# Tuning a minibinder against human phosphoserine phosphatase

The starting design is a 68-residue minibinder that lays its first strand along a loop of human phosphoserine phosphatase. All structures and binding effects described here are predicted by computation, and none is measured in a lab.

Target: MVSHSELRKLFYSADAVCFDVDSTVIREEGIDELAKICGVEDAVSEMTRRAMGGAVPFKAALTERLALIQPSREQVQRLIAEQPPHLTPGIRELVSRLQERNVQVFLISGGFRSIVEHVASKLNIPATNVFANRLKFYFNGEYAGFDETQPTAESGGKGKVIKLLKEKFHFKKIIMIGDGATDMEACPPADAFIGFGGNVIRQQVKDNAKWYITDFVELLGELEE

Starting binder: RKILTKEESKKAEKEIIKLFRKEYGIDDDDDDDIIVFISDTEDEVEVKLKNGKKYKMNVDIYDVLYYN

Modelled complex:
């Protein structure tokens, strides 16, 4: 079992840091914000909360929520243009500090790539470091499903992405940071998991994460030494 | 990126079908039987044939509209 002191040393010396996006890098859940635009916020928020524990396979939960929302291409574009999600306090500074230290920063999300790429651009994270799901539309703009072939569309998909990153780049020390059980379950193959409770507190993660923070300033302090 | 008009969408879909046929050499299906899906990032399309077979292509829809 790795001590907290060993975890802090591992974070300081990490080759790469992977962030979940919803309720971690941004304050919101992207699918709930899309549901607001589409007028079904309450029903989808309840489905999101029930899915967070991993009891429902991720693909099935995503399918059910999107069936309620039926988001159009125009609605997704309007969300990004008019009501973009808000960066969590401290994340811009943290990502910048990691990049200054030549740490590779990745975003790994069950959310939608168009939203996650917008977030990545605000953090100077290249689109090639984004792993997220893709919505599909007919050319008239109507919802046509999502790309079920993405690793992030499956249960365990965040772990699969991290395994691929280790294989591709030969990273030895990868950290996963997130608020949810699916983020915690990505370790292994992540070398450590840091639970984040600054936006929402998932009690299972708070109780079981060996390192749990509520403000990114706590991680910024670890890089100052 | 701006939302495409109905006319721009129809034009882009037709041009994508032309690019698909050129890339894959598939001419069997009528254009009306081919379904083209666009991703939310607008940089990837999926072409579905009448027999259900699917192909992915990277595209820039605005280049398709203005450079073909």
């Amino acid at each position: 079992m790795v001590s907290h002191s060993e975890l802090r040393k591992l974070f300081y010396s990490a080759d790469a840091v992977c962030f979940d996006v919803d309720s971690t890098v941004i304050r919101e859940e992207g699918i709930d914000e899309l549901a607001k635009i589409c007028g079904v916020e309450d029903a989808v928020s309840e489905m999101t909360r029930r899915a967070m524990g991993g009891a429902v396979p991720f693909k099935a939960a995503l399918t059910e929520r999107l069936a309620l929302i039926q988001p159009s291409r125009e609605q997704v574009q309007r969300l990004i243009a008019e009501q973009p999600p808000h960066l969590t306090p401290g994340i811009r500074e943290l990502v910048s500090r990691l990049q200054e230290r030549n740490v590779q920063v990745f975003l790994i999300s069950g959310g939608f790539r168009s939203i996650v790429e917008h977030v990545a651009s605000k953090l100077n994270i290249p689109a090639t470091n984004v792993f997220a799901n893709r919505l599909k539309f007919y050319f008239n703009g109507e919802y046509a499903g999502f790309d079920e072939t993405q690793p992030t569309a499956e249960s365990g998909g965040k772990g699969k992405v991290i395994k691929l990153l280790k294989e591709k780049f030969h990273f030895k020390k990868i950290i996963m940071i997130g608020d949810g059980a699916t983020d915690m379950e990505a370790c292994p193959p992540a070398d450590a998991f840091i639970g984040f409770g600054g936006n929402v507190i998932r009690q299972q993660v708070k109780d079981n994460a060996k390192w749990y923070i509520t403000d990114f300033v706590e991680l910024l302090g670890e890089l100052e030494e | 990126r701006k939302i495409l008009t109905k006319e721009e969408s129809k034009k882009a879909e037709k041009e994508i079908i032309k690019l698909f046929r050129k890339e894959y050499g598939i001419d069997d299906d009528d254009d009306d039987d081919i379904i083209v899906f666009i991703s939310d990032t607008e940089d990837e399309v999926e072409v579905k044939l009448k027999n259900g077979k699917k192909y992915k292509m990277n595209v820039d829809i605005y280049d398709v509209l203005y450079y073909n």

Binder I38 pairs backbone to backbone with target F137, while the binder's first helix and strand gather around target F139. Just past that strand, binder D40 hydrogen-bonds to target S114 and L135, and salt bridges reach target R73, R134, K136 and D147. Each trial mutates the best binder so far, called the parent.

## Trial 1: I3G+E13F+T41H+K56S

I3G+E13F+T41H+K56S is predicted to strongly disfavor binding. Glycine gives up most of I3's packing against target E74 and Q77, and S56 loses the lysine's bonds to target D147 and T149. H41 trades target R113, S114 and R134 for E117, while F13 stays against F139. Several contacts vanish together, so no single mutation takes the blame.

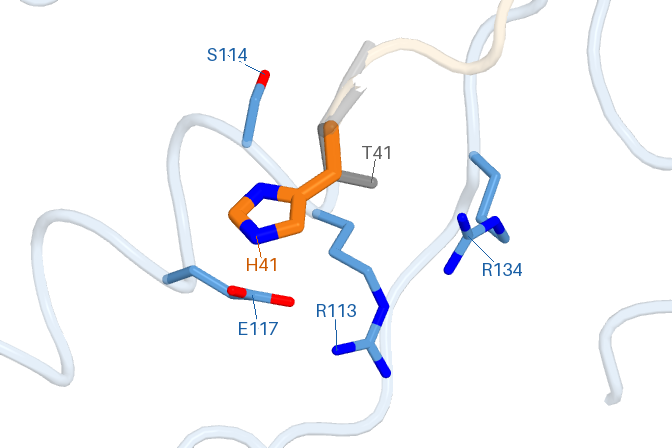
T41H, with the old side chain gray, the new one orange, and target R113, S114, E117 and R134 blue. Here and below, any dashes link polar atoms that lie close in one sampled model; the text goes by what most predictions agree on, which may be fewer bonds.

## Trial 2: E13R+I38F

Variant E13R+I38F shows a gain in predicted affinity and becomes the parent. F38 keeps the backbone bond and the contacts with target R73, F137 and F139, and adds Y138. R13 only grazes target F139, and binder E44 gains a salt bridge to target R134. The larger ring plausibly covers the loop better, though neither mutation is tested alone.

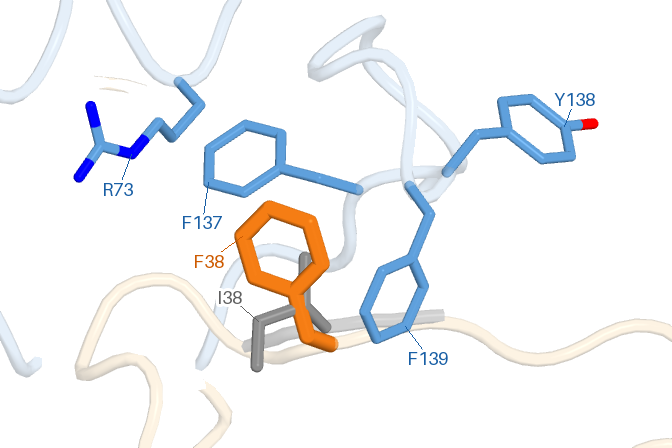
I38F beside target R73, F137, Y138 and F139.

## Trial 3: K2D+S9I+F38L+T41W

The K2D+S9I+F38L+T41W variant is one to drop, with far worse modelled binding. L38 keeps the backbone bond but loses the ring's packing against target F137, Y138 and F139. W41 lies against the target helix without threonine's hydrogen bond to R134. I9 touches target F139 but cannot replace serine's hydrogen bond, and D2 finds no lasting partner. Both lost packing and lost polar bonds may contribute.

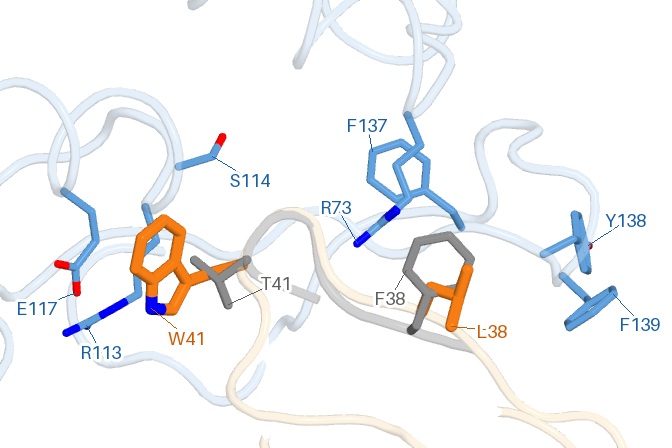
F38L and T41W with target R73, R113, S114, E117 and F137 to F139.

## Trial 4: K2W+I3K+V36W+T41K

K2W+I3K+V36W+T41K marks a large predicted regression from the parent. The binder cannot be placed reliably, so its new contacts are unknown. In the parent, I3 touches target R73, T41 meets target R113 and R134, and V36 rests on target F139. Lysines might be repelled by those arginines, and tryptophan might crowd the ring.

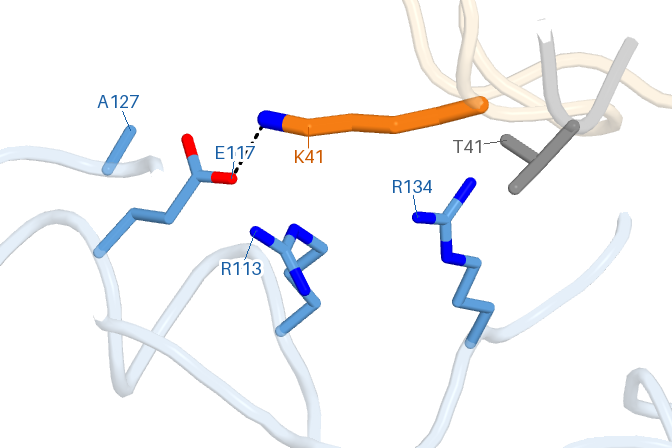
T41K, with the old binder overlaid on the new pose, near target R113, E117, A127 and R134.

## Trial 5: I3M

Computationally, the binder carrying I3M binds slightly better than the parent, and it is carried forward. In the binder's opening loop, isoleucine touches target R73 and E74, whereas methionine touches only R73. A flexible, unbranched chain may settle more easily along the arginine, but the contacts offer no clear explanation.

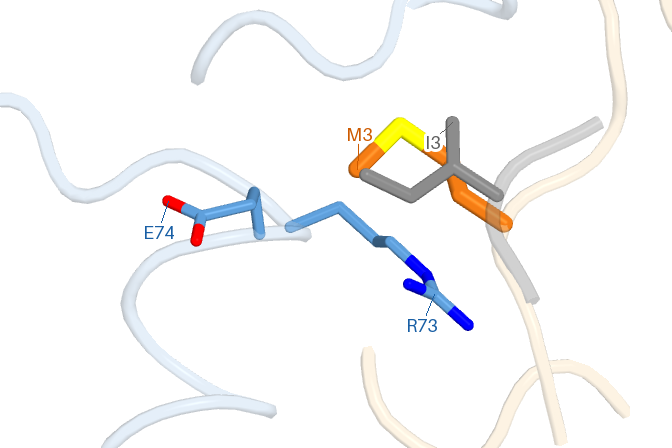
I3M next to target R73 and E74.

## Trial 6: S9F

Swapping in S9F is expected to leave binding about the same, so the parent stays. This helix position exchanges a hydrogen bond to the backbone of target F139 for packing against F139 and N140. The added surface may roughly repay the lost bond.

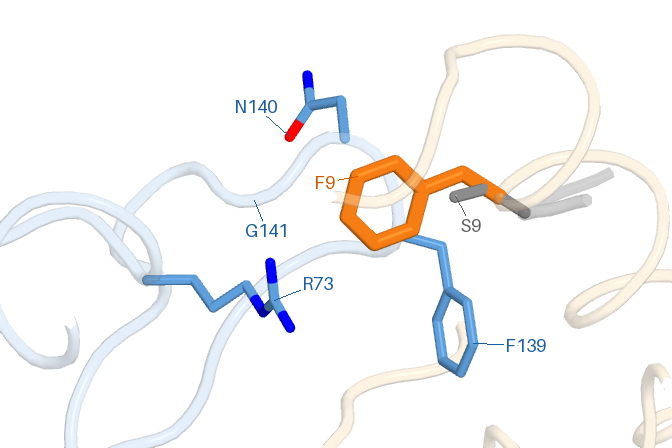
S9F with target R73, F139, N140 and G141.

## Trial 7: V36A+S39D

V36A+S39D, in the binder's first strand, is predicted to disfavor binding. A36 still touches target F139, though with less side chain to offer. S39 only brushes the target loop, whereas D39 forms a salt bridge with target R134. Thinner packing around F139 is a possible cost that the new charge pair fails to cover.

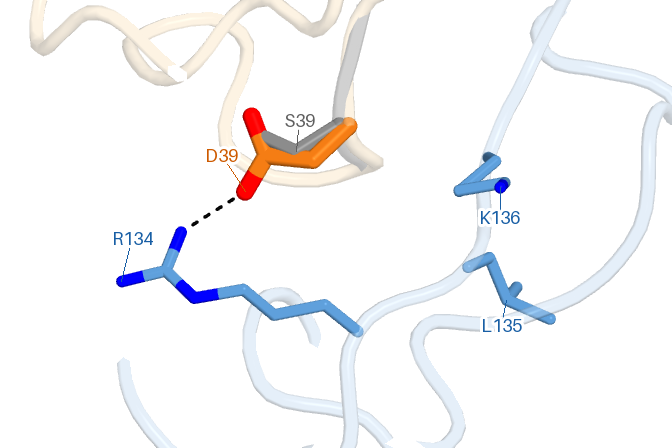
S39D near target R134, L135 and K136.

## Trial 8: S39D

Variant S39D alone shows essentially no change in computed affinity and is not kept. The salt bridge to target R134 forms again, perhaps earning little because both charges must shed water to pair. The comparison points to V36A as the likely liability in trial 7, at least in that setting.

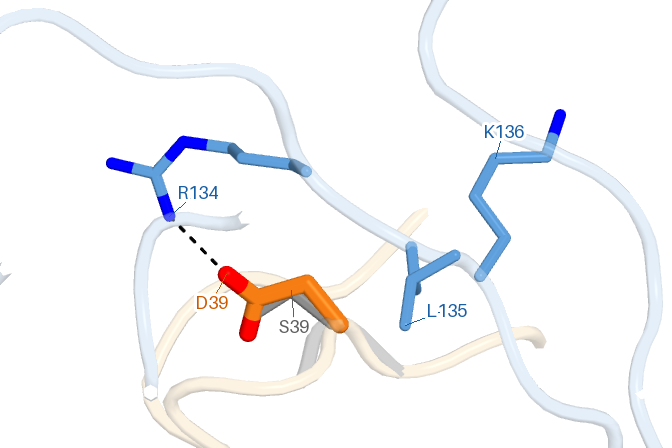
The single mutation S39D with target R134, L135 and K136.

## Trial 9: L19I+F37V

The L19I+F37V variant brings no predicted gain or loss, and the parent stands. Binder position 19 has no stable contact with the target in either form. V37 keeps phenylalanine's contacts with target F137, Y138 and A144 and adds K136. Valine suits strands and seems large enough for this spot.

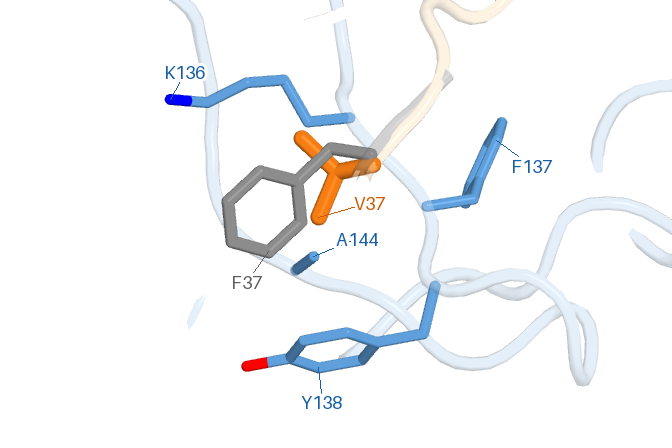
F37V against target K136, F137, Y138 and A144.

## Trial 10: S9L+E15I+D30E+V36A

S9L+E15I+D30E+V36A comes out level with the parent in predicted binding and is set aside. L9 replaces serine's hydrogen bond with packing against target R73 and F139, and A36 remains on F139. Binder positions 15 and 30 stay out of the interface. V36A carries no net penalty here, possibly because leucine supplies extra nonpolar surface around the same ring.

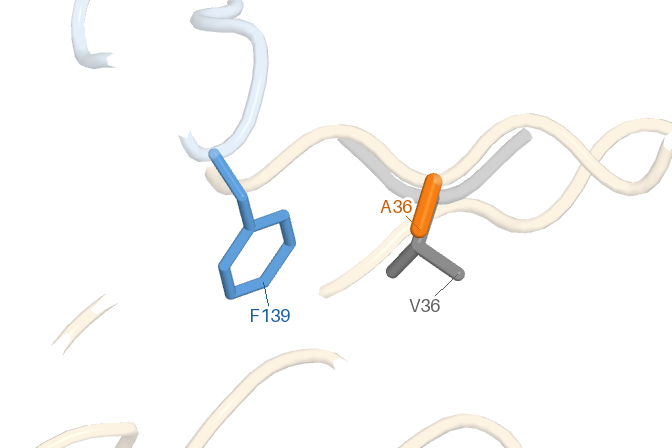
V36A beside target F139.

## Trial 11: E42D

In the calculations, the binder carrying E42D binds comparably to the parent, which is retained. The shorter acid in this binder loop still forms the salt bridge with target R73, suggesting that either length can deliver the charge.

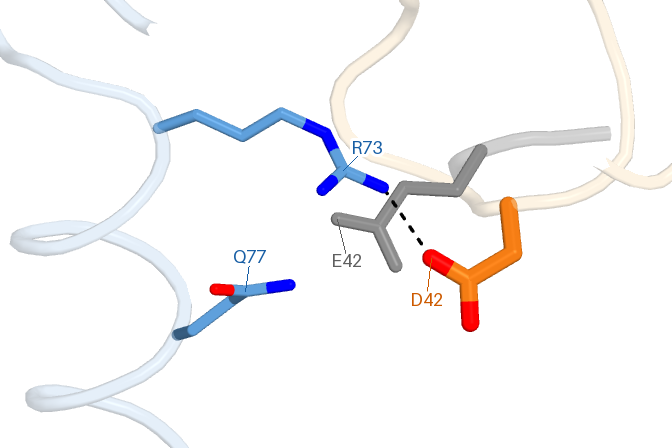
E42D with target R73 and Q77.

## Trial 12: F37V

Swapping in F37V alone leaves an equally good binder by prediction, and the parent is unchanged. As in trial 9, valine covers target K136, F137, Y138 and A144, while binder I35 loses its packing against Y138. An aromatic ring appears optional at position 37.

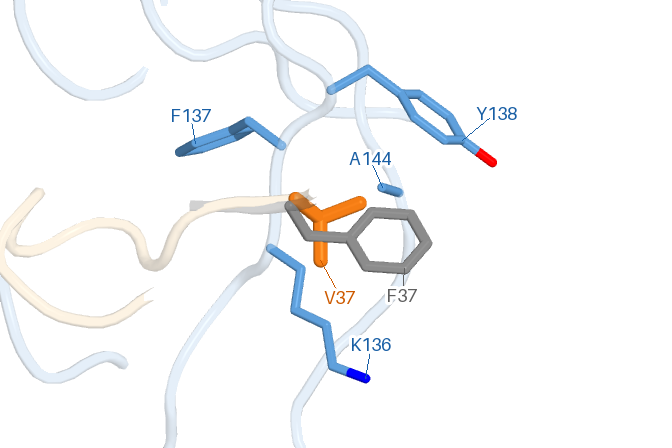
The single mutation F37V with target K136, F137, Y138 and A144.

## Trial 13: S9L+A12V+V36A+F37V

S9L+A12V+V36A+F37V is predicted to slightly favor binding, and all four mutations pass into the parent. L9 again trades a hydrogen bond for contact with target R73 and F139, and V37 adds target K136. Binder positions 12 and 36 touch F139 both before and after, but one grows as the other shrinks, which may improve the fit around the ring. A12V is the only mutation not seen earlier, yet the combination is also new, so the credit stays with the set.

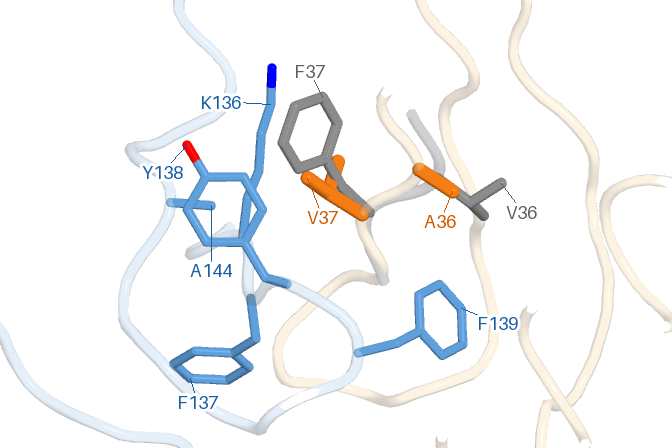
F37V and V36A with target K136, F137, Y138, F139 and A144.

## Trial 14: S39D

Variant S39D, made on the new parent, shows no real change in predicted affinity and is left out. Serine's glancing contact again becomes a salt bridge with target R134. Binder D43 already pairs with that arginine, which may leave little for another acid to add.

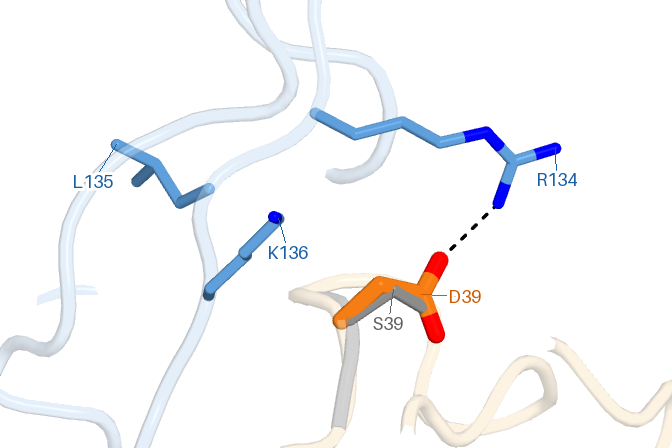
S39D alongside target R134, L135 and K136.

## Trial 15: L9E+I35L+E42Q+E44Y

The L9E+I35L+E42Q+E44Y variant is dropped, as its computed binding is far worse. No trustworthy pose emerges, so only the parent's contacts offer clues. L9E puts a charge where leucine meets target F139, and E42Q removes the charge that pairs with target R73. The effects at binder I35, which skims target Y138, and E44, near target D147, are harder to guess.

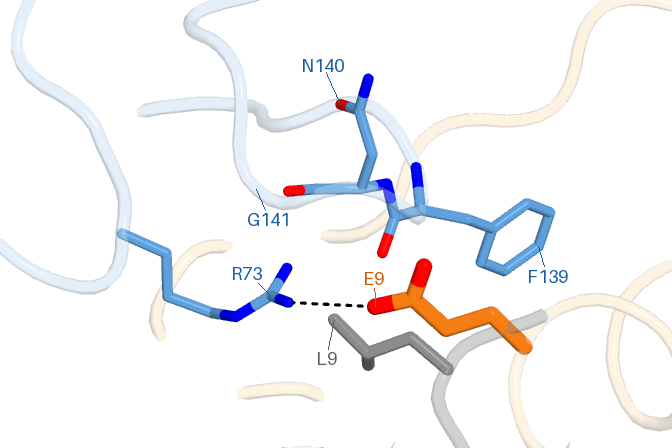
L9E with target R73, F139, N140 and G141.

## Trial 16: A36Q+V37L+F38P+E44S

A36Q+V37L+F38P+E44S is a large regression from the parent in predicted binding, again without a dependable pose. Proline lacks a backbone NH, so it probably disrupts pairing with target F137 as well as removing the binder's ring. Q36 would bring a long polar chain up to target F139. The contributions of these two cannot be separated from those of V37L and E44S.

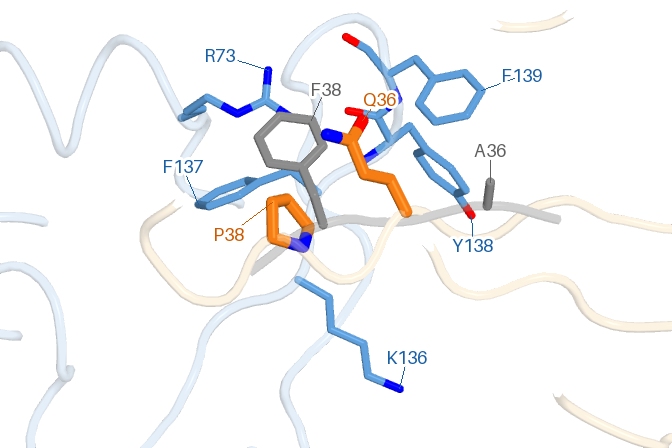
F38P and A36Q with target R73, K136, F137, Y138 and F139.

## The final design

The best design comes from trial 13 and carries I3M+S9L+A12V+E13R+V36A+F37V+I38F. It is predicted to bind far better than the start, and its interface is modelled with confidence.

Final binder: RKMLTKEELKKVRKEIIKLFRKEYGIDDDDDDDIIAVFSDTEDEVEVKLKNGKKYKMNVDIYDVLYYN

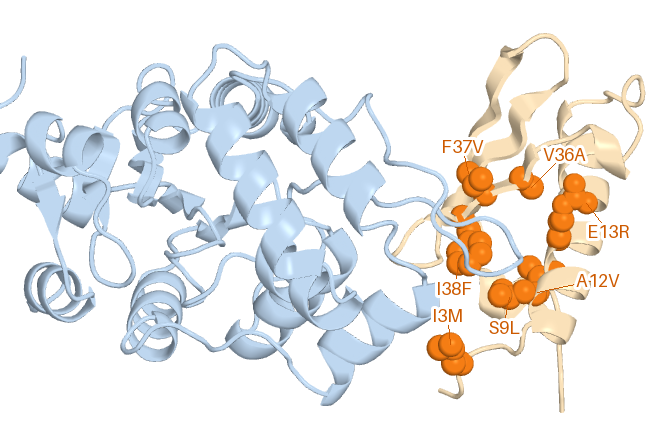
The final complex, with the target pale blue, the binder pale orange and the mutated side chains as orange spheres.

## What this target wants

The predictions favor a binder strand that pairs with the backbone of target F137 and presents phenylalanine at position 38, with either valine or phenylalanine at 37. They also favor a nonpolar cradle for target F139, built here from binder L9, V12, A36 and F38, whose sizes seem best adjusted together. Methionine at binder position 3, against target R73, adds a slight edge.

The best designs all keep the same polar anchors: binder D40 on target S114 and L135, T41 and D43 on R134, an acid at 42 for R73, E46 for K136, and K56 for D147. An extra salt bridge from position 39 brings no predicted benefit.

The warnings are less certain because they come from combined mutations. The predictions argue against large or positive residues at binder position 41, leucine or proline at 38, glycine or lysine at 3, and charged, long polar or oversized replacements such as E9, Q36 and W36 beside target F139.